Interviewer: The target is a GCN5 family N-acetyltransferase from Fusobacteriaceae: MKIRQIEAGDAEKFLRMLKKLDSETEFMMYEPGERRTTLEEQREIIERVQKNGDPVFLVENEEEIVGFLGGRRGTFNRVKHTVYIAMGIVEGYRGQGIGRKLMEQLDRWNVENDISRSELTVMCHNERAVSLYEGMGYQIEGRRKKSLLVDGRFVDEYYMGKTY

The starting nanobody, numbered sequentially along its chain, is: QVQLQESGGGLVQAGGSLKLSCTASGLDSNINSMGWFRQIARKKREFVASILLKSGSTNYLDSVKGRFIISRDDAKNTLYLQMNSLKPEDTAVYYCAAIELGIFDPPPEGNNYWGQGTQVTVSS

A model of the two together, with the target as the first chain:
């Protein structure tokens, strides 16, 4: 199992993994089938990520992508020190310390790239993810009430941040 | 700052054609796609068509392929939707959108921009 940065050639495998995650869990933003990104769109998005220097790490197992941690750097001068992140791991690979390894890789990248603030949103009832982020030094900075509608129910999210 | 204004809607008989326009101003560098969505009464907004700003690659809802053509005039910052062979089920409010396609999730709130919409009504 290998952690590496995304490349444009990964577009098909990455898109397949994202669609699998959409269907496996309620913690992804897209509902099953809602992601309409085409292969060509995904490739162009990855090329933009590479040009912008955004951190997107993949977990590869036996030539399949089974997880990711991606970040989007702030684009304006006042926020270029920040990164907003999201992470997903395919069912069957969870609970094996992969999330922690991805977060450690991000921490190294953040320091090397002069990031002073890493931030995310997470559903409040996603206790495993919240615990992982707290264990990595993230703190809850706020609660977004009713920010999502999931299976007919409103769900709150935490804003979490880590400073370096 | 980003502003989108649609025009070109109206009433047309089945089998007819309409061309929608959307003028855009204030697009920021994160916007990588523009598109059209539609909303039929009491339903959620439905994707219709999109075009990548860099490559010009297009994407269409299956039910409109071959009938609708999305295009863009970069010099005028204007997006078009040519709608041919219109059917009563195409009746909807059509919205122009400026979109940041994200690497793994929809963009955070406030990163997509929408016009006010233009009504298209197709009579039988």
């Amino acid at each position: 199992m290998k952690i590496r940065q995304i490349e444009a050639g990964d577009a098909e495998k990455f898109l397949r993994m994202l669609k699998k995650l959409d269907s496996e869990t309620e913690f992804m933003m897209y509902e099953p089938g809602e992601r309409r990104t085409t292969l060509e769109e995904q490739r162009e998005i990855i090329e933009r990520v590479q040009k912008n220097g955004d951190p997107v790490f993949l977990v590869e197992n036996e030539e399949e992508i089974v997880g990711f941690l991606g970040g989007r750097r702030g684009t304006f001068n006042r926020v270029k020190h920040t990164v907003y992140i999201a992470m997903g791991i395919v069912e069957g690979y969870r609970g094996q310390g992969i999330g922690r390894k991805l977060m450690e890789q991000l921490d190294r990248w953040n320091v090397e790239n002069d990031i002073s603030r890493s931030e995310l949103t997470v559903m409040c009832h996603n206790e495993r993810a919240v615990s992982l982020y707290e264990g990595m030094g993230y703190q809850i900075e706020g609660r977004r009430k009713k920010s999502l509608l999931v299976d007919g129910r409103f769900v709150d999210e935490y804003y979490m941040g880590k400073t370096y | 700052q980003v502003q989108l204004q649609e025009s070109g809607g109206g009433l047309v008989q089945a089998g007819g054609s309409l061309k929608l326009s959307c003028t855009a101003s204030g697009l920021d560098s994160n916007i990588n796609s523009m598109g059209w969505f539609r909303q039929i009464a009491r339903k959620k907004r439905e994707f219709v068509a999109s075009i990548l700003l860099k490559s010009g690659s297009t994407n269409y809802l299956d039910s409109v392929k071959g009938r609708f053509i999305i295009s863009r005039d970069d010099a005028k910052n204007t997006l078009y939707l040519q709608m041919n062979s219109l059917k009563p089920e195409d009746t909807a409010v059509y919205y122009c959108a400026a979109i940041e396609l994200g690497i793994f999730d929809p963009p955070p709130e406030g990163n997509n921009y929408w016009g006010q919409g233009t009504q298209v009504t197709v009579s039988s």

Designer: Every structure and outcome here is computed, and none is confirmed by experiment.

Interviewer: Is binding impaired by the nanobody replacements Asn30Glu/Asp105Leu?

Designer: No, it's predicted to be preserved. In CDR1, Glu30 gains a salt bridge and a backbone hydrogen bond with target Arg48. In CDR3, position 105 loses target Met29, and neighbouring Phe104 loses its backbone hydrogen bond to target Arg35. These may cancel out, and the starting design remains the current lead.

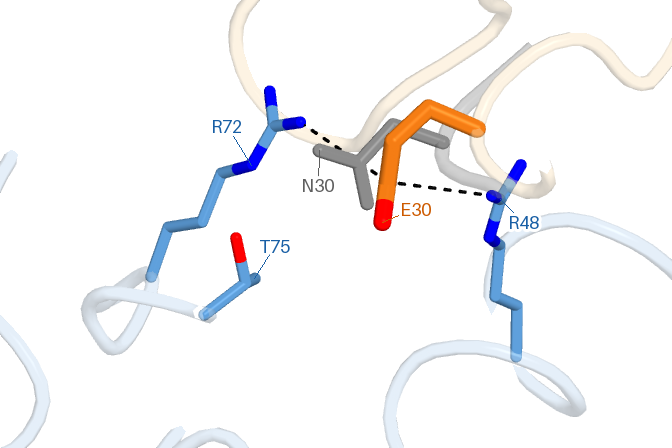
Asn30Glu near Arg48, Arg72 and Thr75, with the old side chain gray, the new one orange and target residues blue. Only one of the repeated predictions is pictured each time, with dashes for its possible hydrogen bonds; the text goes by what most predictions agree on, which may be fewer bonds.

Interviewer: Does Asn30Asp/Phe104Thr/Pro107Leu tend to improve or spoil binding?

Designer: It tends to spoil it, by prediction. Asp30 pairs with target Arg48, and Leu107 rests against target Arg72. But where Phe104 covers the target's strand residues Phe68, Gly70 and Ala86, Thr104 keeps only Phe68. A small polar side chain may suit that nonpolar surface poorly.

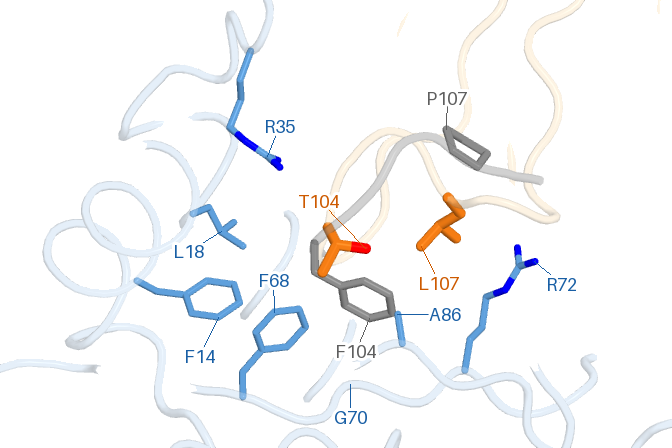
Phe104Thr/Pro107Leu with target Phe68, Gly70, Arg72 and Ala86.

Interviewer: Would Gly102Leu/Asp105Leu be a gain or a loss?

Designer: Neither, as modelled. Leu102 reaches target Arg72, and position 105 trades target Met29 for Tyr84. Backbone hydrogen bonds to target Arg48 and Arg35 go while another forms to Arg48, perhaps leaving things even.

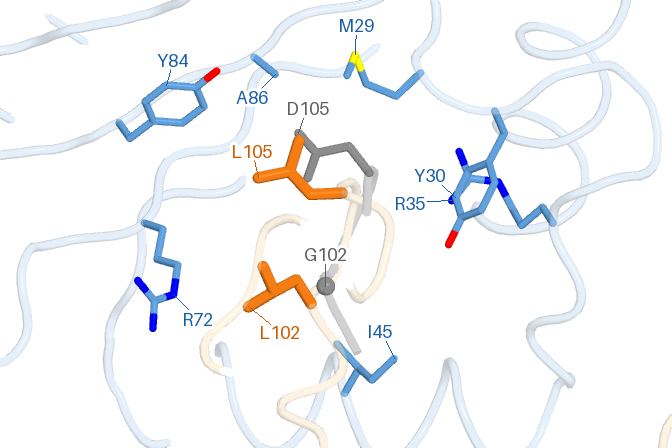
Gly102Leu/Asp105Leu with target Met29, Arg72 and Tyr84.

Interviewer: Following Ser50Asn/Pro107Asp, how does the binder compare with the current lead?

Designer: It's expected to bind comparably. In CDR2, Asn50 hydrogen-bonds to target Glu41 just as serine does. Asp107 adds a salt bridge to target Arg72, but hydrogen bonds to target Arg35 and Arg36 disappear.

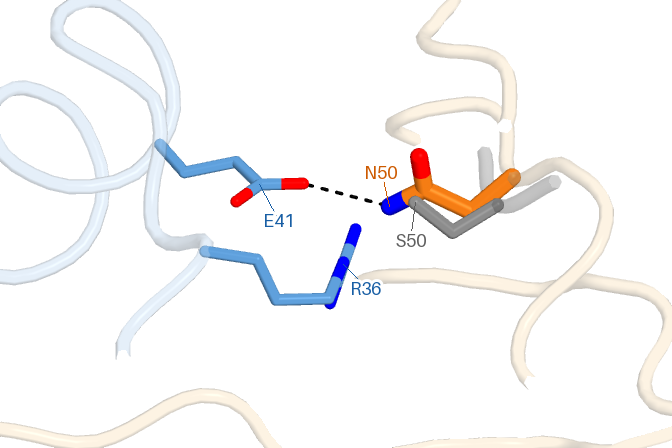
Ser50Asn with target Arg36 and Glu41.

Interviewer: Is binding impaired by Ile103Lys/Glu109Arg?

Designer: Yes, severely, and the prediction cannot place the nanobody reliably. Glu109 has no lasting target contact, whereas Ile103 sits among the target's hydrophobic Phe14, Ile45, Ile46, Val49 and Val56. Burying a charge in that pocket is the likelier culprit.

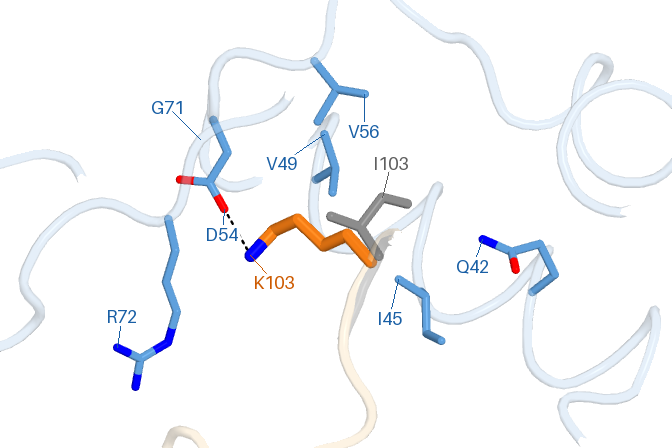
Ile103Lys with target Ile45, Val49 and Val56.

Interviewer: Does Ile103Leu/Pro108Ser help or hurt?

Designer: It seems to do neither in the predictions. Leu103 keeps target Phe14, Ile45 and Val56, suggesting that the pocket accepts another aliphatic shape. Ser108 gives up only a marginal contact with target Arg72.

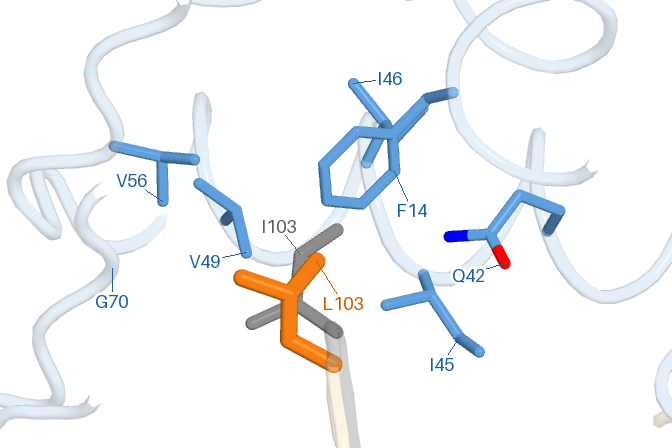
Ile103Leu with target Phe14, Ile45 and Val56.

Interviewer: Would Ile103Val/Phe104Leu/Pro107Ile be a gain or a loss?

Designer: A predicted gain, and it becomes the current lead. Val103 retains target Phe14, Val49 and Val56. Leu104 keeps target Gly70 and Ala86 while exchanging Phe68 for Tyr84, and Ile107, like the proline, only grazes target Arg72. The nanobody's Lys54 also finds a salt bridge with target Glu47. Smaller hydrophobic side chains may seat the loop better, though no single replacement can take the credit.

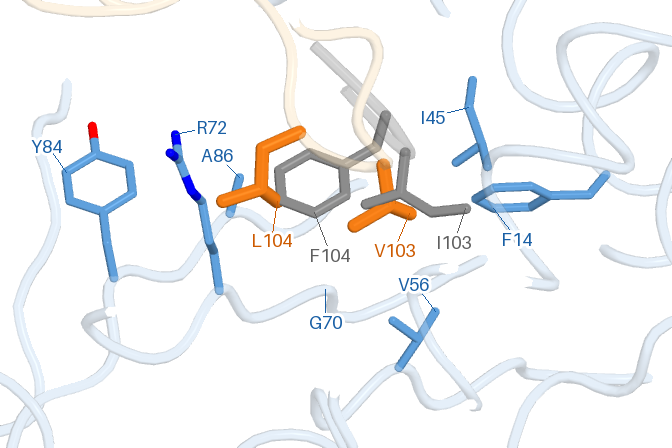
Ile103Val/Phe104Leu with target Phe14, Val56, Gly70, Tyr84 and Ala86.

Interviewer: How does Lys54Ser/Asp105Pro/Gly110Lys compare with this lead?

Designer: Predicted binding is similar, so the lead stays. Ser54 swaps the Glu47 bridge for a hydrogen bond to target Glu44. Pro105 loses the aspartate's salt bridge with target Arg35, but escapes the like charge of target Asp22 and makes a backbone hydrogen bond to target Arg72. Lys110 just brushes target Thr75.

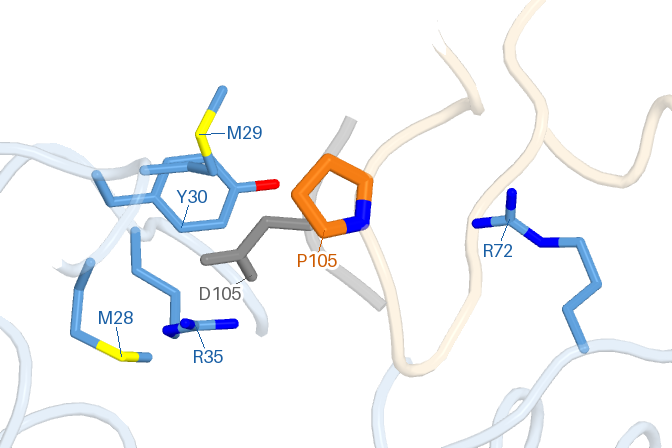
Asp105Pro with target Met29, Arg35 and Arg72.

Interviewer: Is binding impaired by Asn32Ile/Leu52Tyr?

Designer: Yes, greatly, with no dependable complex predicted. Asn32 hardly meets target Arg48, but Leu52 lies against the target helix at Glu40, Glu41 and Glu44. A tyrosine ring may be too bulky there.

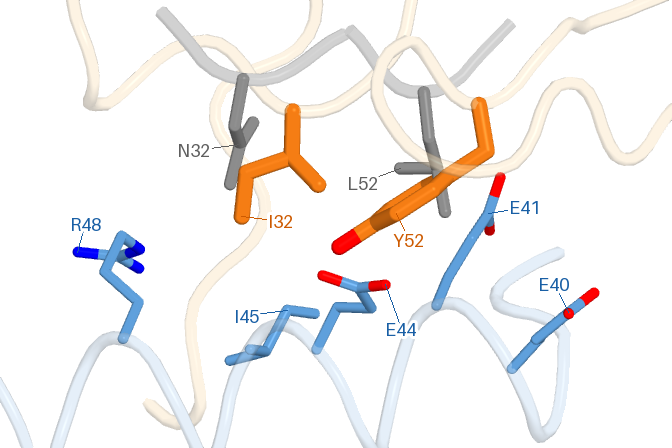
Asn32Ile/Leu52Tyr with target Glu40, Glu41, Glu44 and Arg48.

Interviewer: Does Leu52Ile/Lys54Ala/Asp105Glu improve or spoil binding?

Designer: It's predicted to spoil it. Ile52 loses target Glu40, and Ala54 drops the Glu47 bridge with no polar group to compensate. Glu105 keeps the Arg35 bridge and still sits near target Asp22. I suspect the reduced contact along the helix.

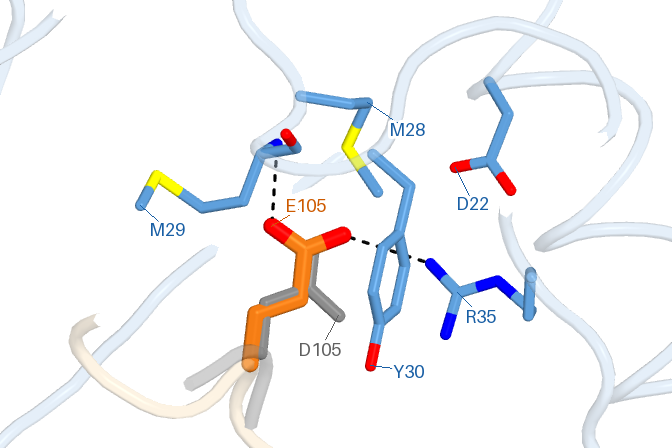
Asp105Glu with target Asp22, Met29, Tyr30 and Arg35.

Interviewer: Is Ser29Glu/Asp105Phe a gain or a loss?

Designer: A computed loss. Glu29 only skims target Arg48. Phe105 gives up target Met29 and the Arg35 bridge for a faint contact with target Tyr30, and Lys54 loses its bridge too. The ring apparently offers little in return.

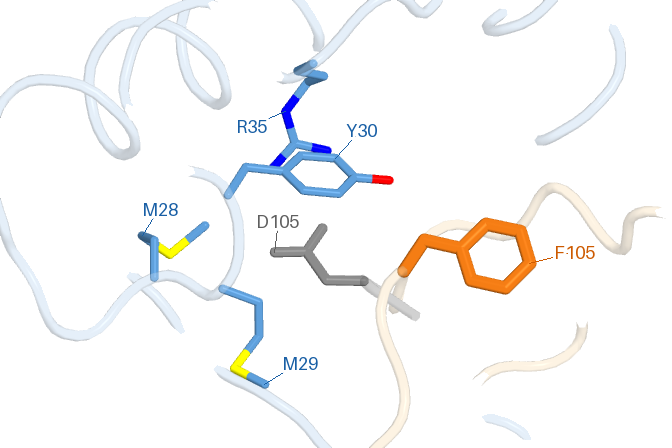
Asp105Phe with target Met29, Tyr30 and Arg35.

Interviewer: Where does Leu52Phe/Glu100Gln leave the binder relative to the current lead?

Designer: Far behind in predicted binding, without a trustworthy placement. Glutamine removes the charge that pairs Glu100 with target Arg72, while another ring replaces Leu52 against the helix. Crowding at 52 would fit the tyrosine round, but neither round isolates it.

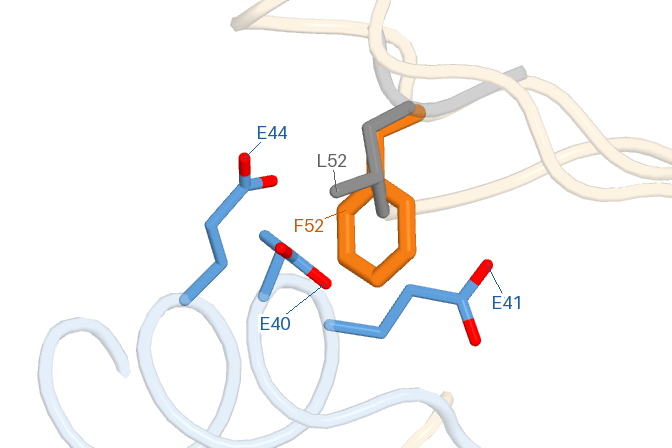
Leu52Phe with target Glu40, Glu41 and Glu44.

Interviewer: Is binding impaired by Lys54Ser/Gly102Leu/Val103Leu?

Designer: Not at all; it's predicted to be enhanced, and this becomes the current lead. Leu103 adds target Ile45 to the pocket contacts valine makes. Ser54 hydrogen-bonds to target Glu44 instead of bridging to Glu47, and Leu102 lightly meets target Ile45 and Arg72. The nanobody's Asn59 also gains a hydrogen bond to target Glu41. Fuller packing may help, but each replacement has appeared in a neutral round, so context seems to matter.

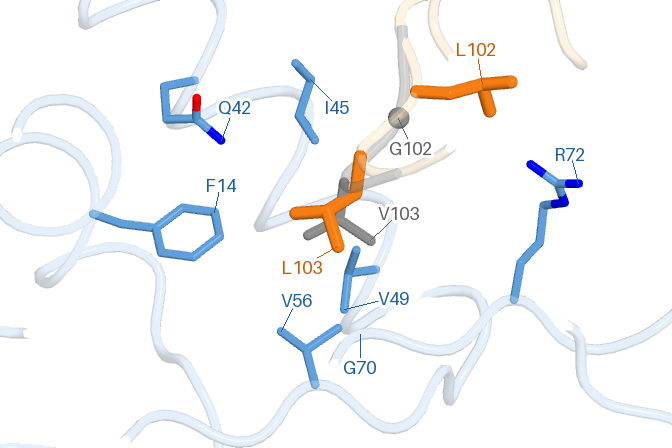
Gly102Leu/Val103Leu with target Phe14, Ile45, Val49, Val56 and Arg72.

Interviewer: Does Asn59Glu/Glu100Asp/Pro108Asn help or hurt?

Designer: It hurts predicted binding badly. Position 59 loses its hydrogen bonds to target Glu41 and the target's Arg36 backbone, keeping only Thr38, and Ser50 lets go of Glu41 too. Asp100 preserves the salt bridge this lead makes with target Arg48, and Asn108 scarcely reaches target Arg144. A carboxylate beside Glu41 probably disrupts the polar network.

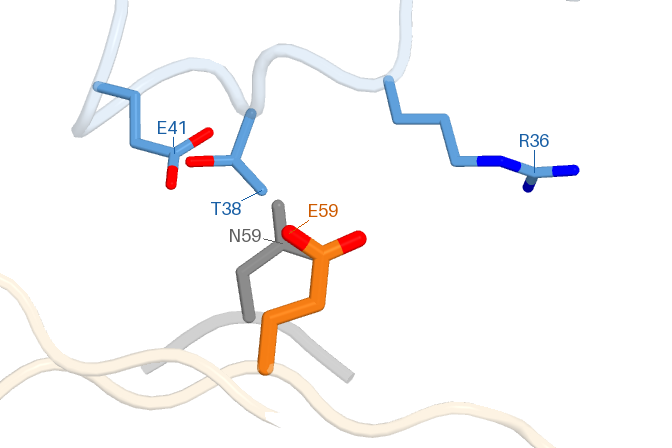
Asn59Glu with target Arg36, Thr38 and Glu41.

Interviewer: Would Glu100Gln/Leu101Trp/Pro108Ile be a gain or a loss?

Designer: A large predicted loss, and no reliable binding arrangement emerges. Leu101 nestles against target Glu41 and Ile45, where tryptophan may not fit. Gln100 also forfeits the Arg48 bridge, while Pro108 has no regular contact to lose. The cause stays uncertain.

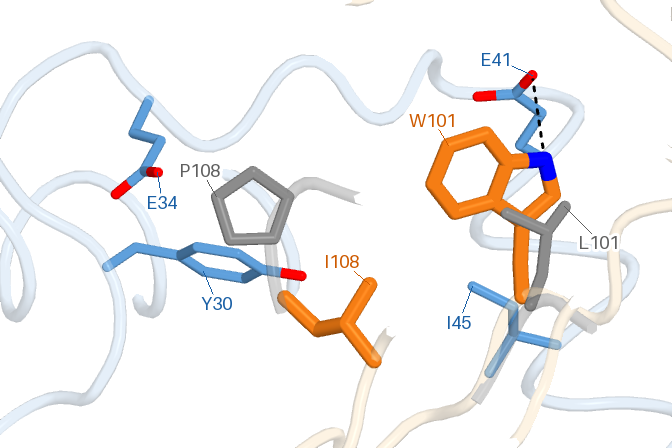
Leu101Trp/Pro108Ile with target Tyr30, Glu34, Glu41 and Ile45.

Interviewer: Following Ser29Asp/Leu104Val, how does the binder compare?

Designer: It's predicted to bind better and takes over as the current lead. Asp29, like serine, only grazes target Arg48. Val104 keeps target Gly70, Gly71 and Tyr84 but loses Ile85, Ala86 and a backbone hydrogen bond to Arg72. Meanwhile Leu102 settles against target Arg72, and Pro108 against target Met29. The loop may sit more snugly, though the contacts don't clearly explain the gain.

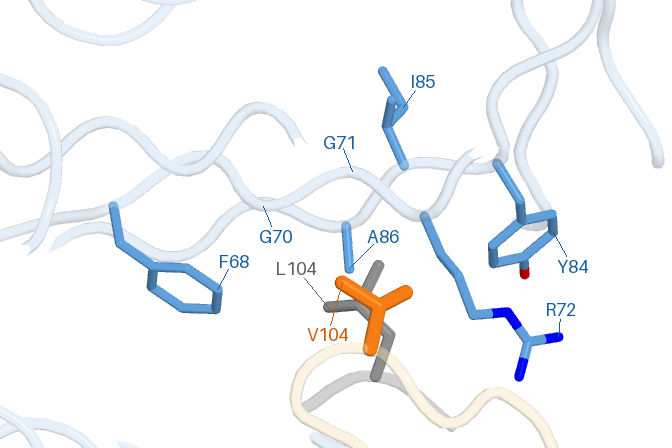
Leu104Val with target Gly70, Gly71, Arg72, Tyr84 and Ala86.

Interviewer: Is binding impaired by Asp28Asn/Asn30Glu?

Designer: Yes, according to the prediction. Position 28 stays clear of the target, while Glu30 trades a backbone hydrogen bond for salt bridges with target Arg48 and Arg72. The nanobody shifts, moving Val104 from target Gly70, Gly71 and Tyr84 to Leu18 and Phe68. That displacement may outweigh the new charge pairs.

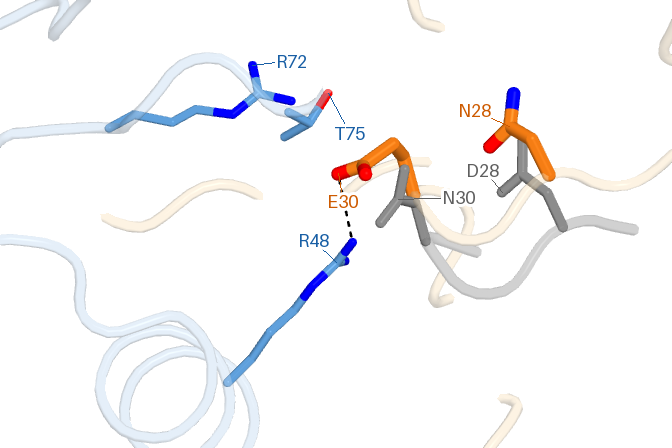
Asp28Asn/Asn30Glu with target Arg48, Arg72 and Thr75.

Interviewer: Does Asn30Glu/Glu100Ser improve or spoil binding?

Designer: Neither, as modelled, so the lead stands. Glu30 keeps the backbone hydrogen bond to target Arg48, so glutamate here need not displace the nanobody. Glu100 has no persistent contact in this lead, and neither does serine.

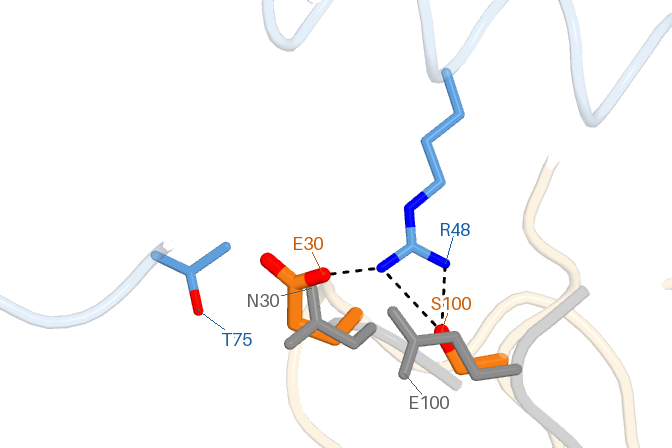
Asn30Glu/Glu100Ser with target Arg48 and Thr75.

Interviewer: Which design is best overall?

Designer: The one carrying Ser29Asp/Lys54Ser/Gly102Leu/Ile103Leu/Phe104Val/Pro107Ile. It has a confidently modelled interface and is predicted to bind far better than the start: QVQLQESGGGLVQAGGSLKLSCTASGLDDNINSMGWFRQIARKKREFVASILLSSGSTNYLDSVKGRFIISRDDAKNTLYLQMNSLKPEDTAVYYCAAIELLLVDPIPEGNNYWGQGTQVTVSS

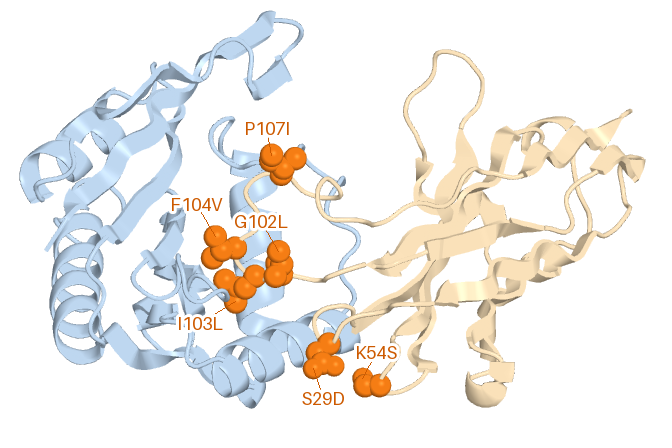
The final complex, with the target pale blue, the binder pale orange and side chains that differ from the start as orange spheres.

Interviewer: What does this target want from a binder?

Designer: The predictions favor an aliphatic CDR3: leucine at 103 in the target's Phe14, Ile45, Val49 and Val56 pocket, compact valine at 104 over target Gly70, Gly71 and Tyr84, and leucines at 101 and 102 against target Ile45 and Arg72, respectively. Along the target's acidic helix, they favor Leu52 surrounded by neutral hydrogen-bonding residues, with Ser50 and Asn59 meeting target Glu41 and Ser54 meeting target Glu44.

They disfavor designs with lysine at 103, threonine at 104, glutamate at 59, or aromatic rings at 52, 101 or 105, although each comes with other replacements. Extra salt bridges from position 30 or 107 bring no predicted gain in these combinations.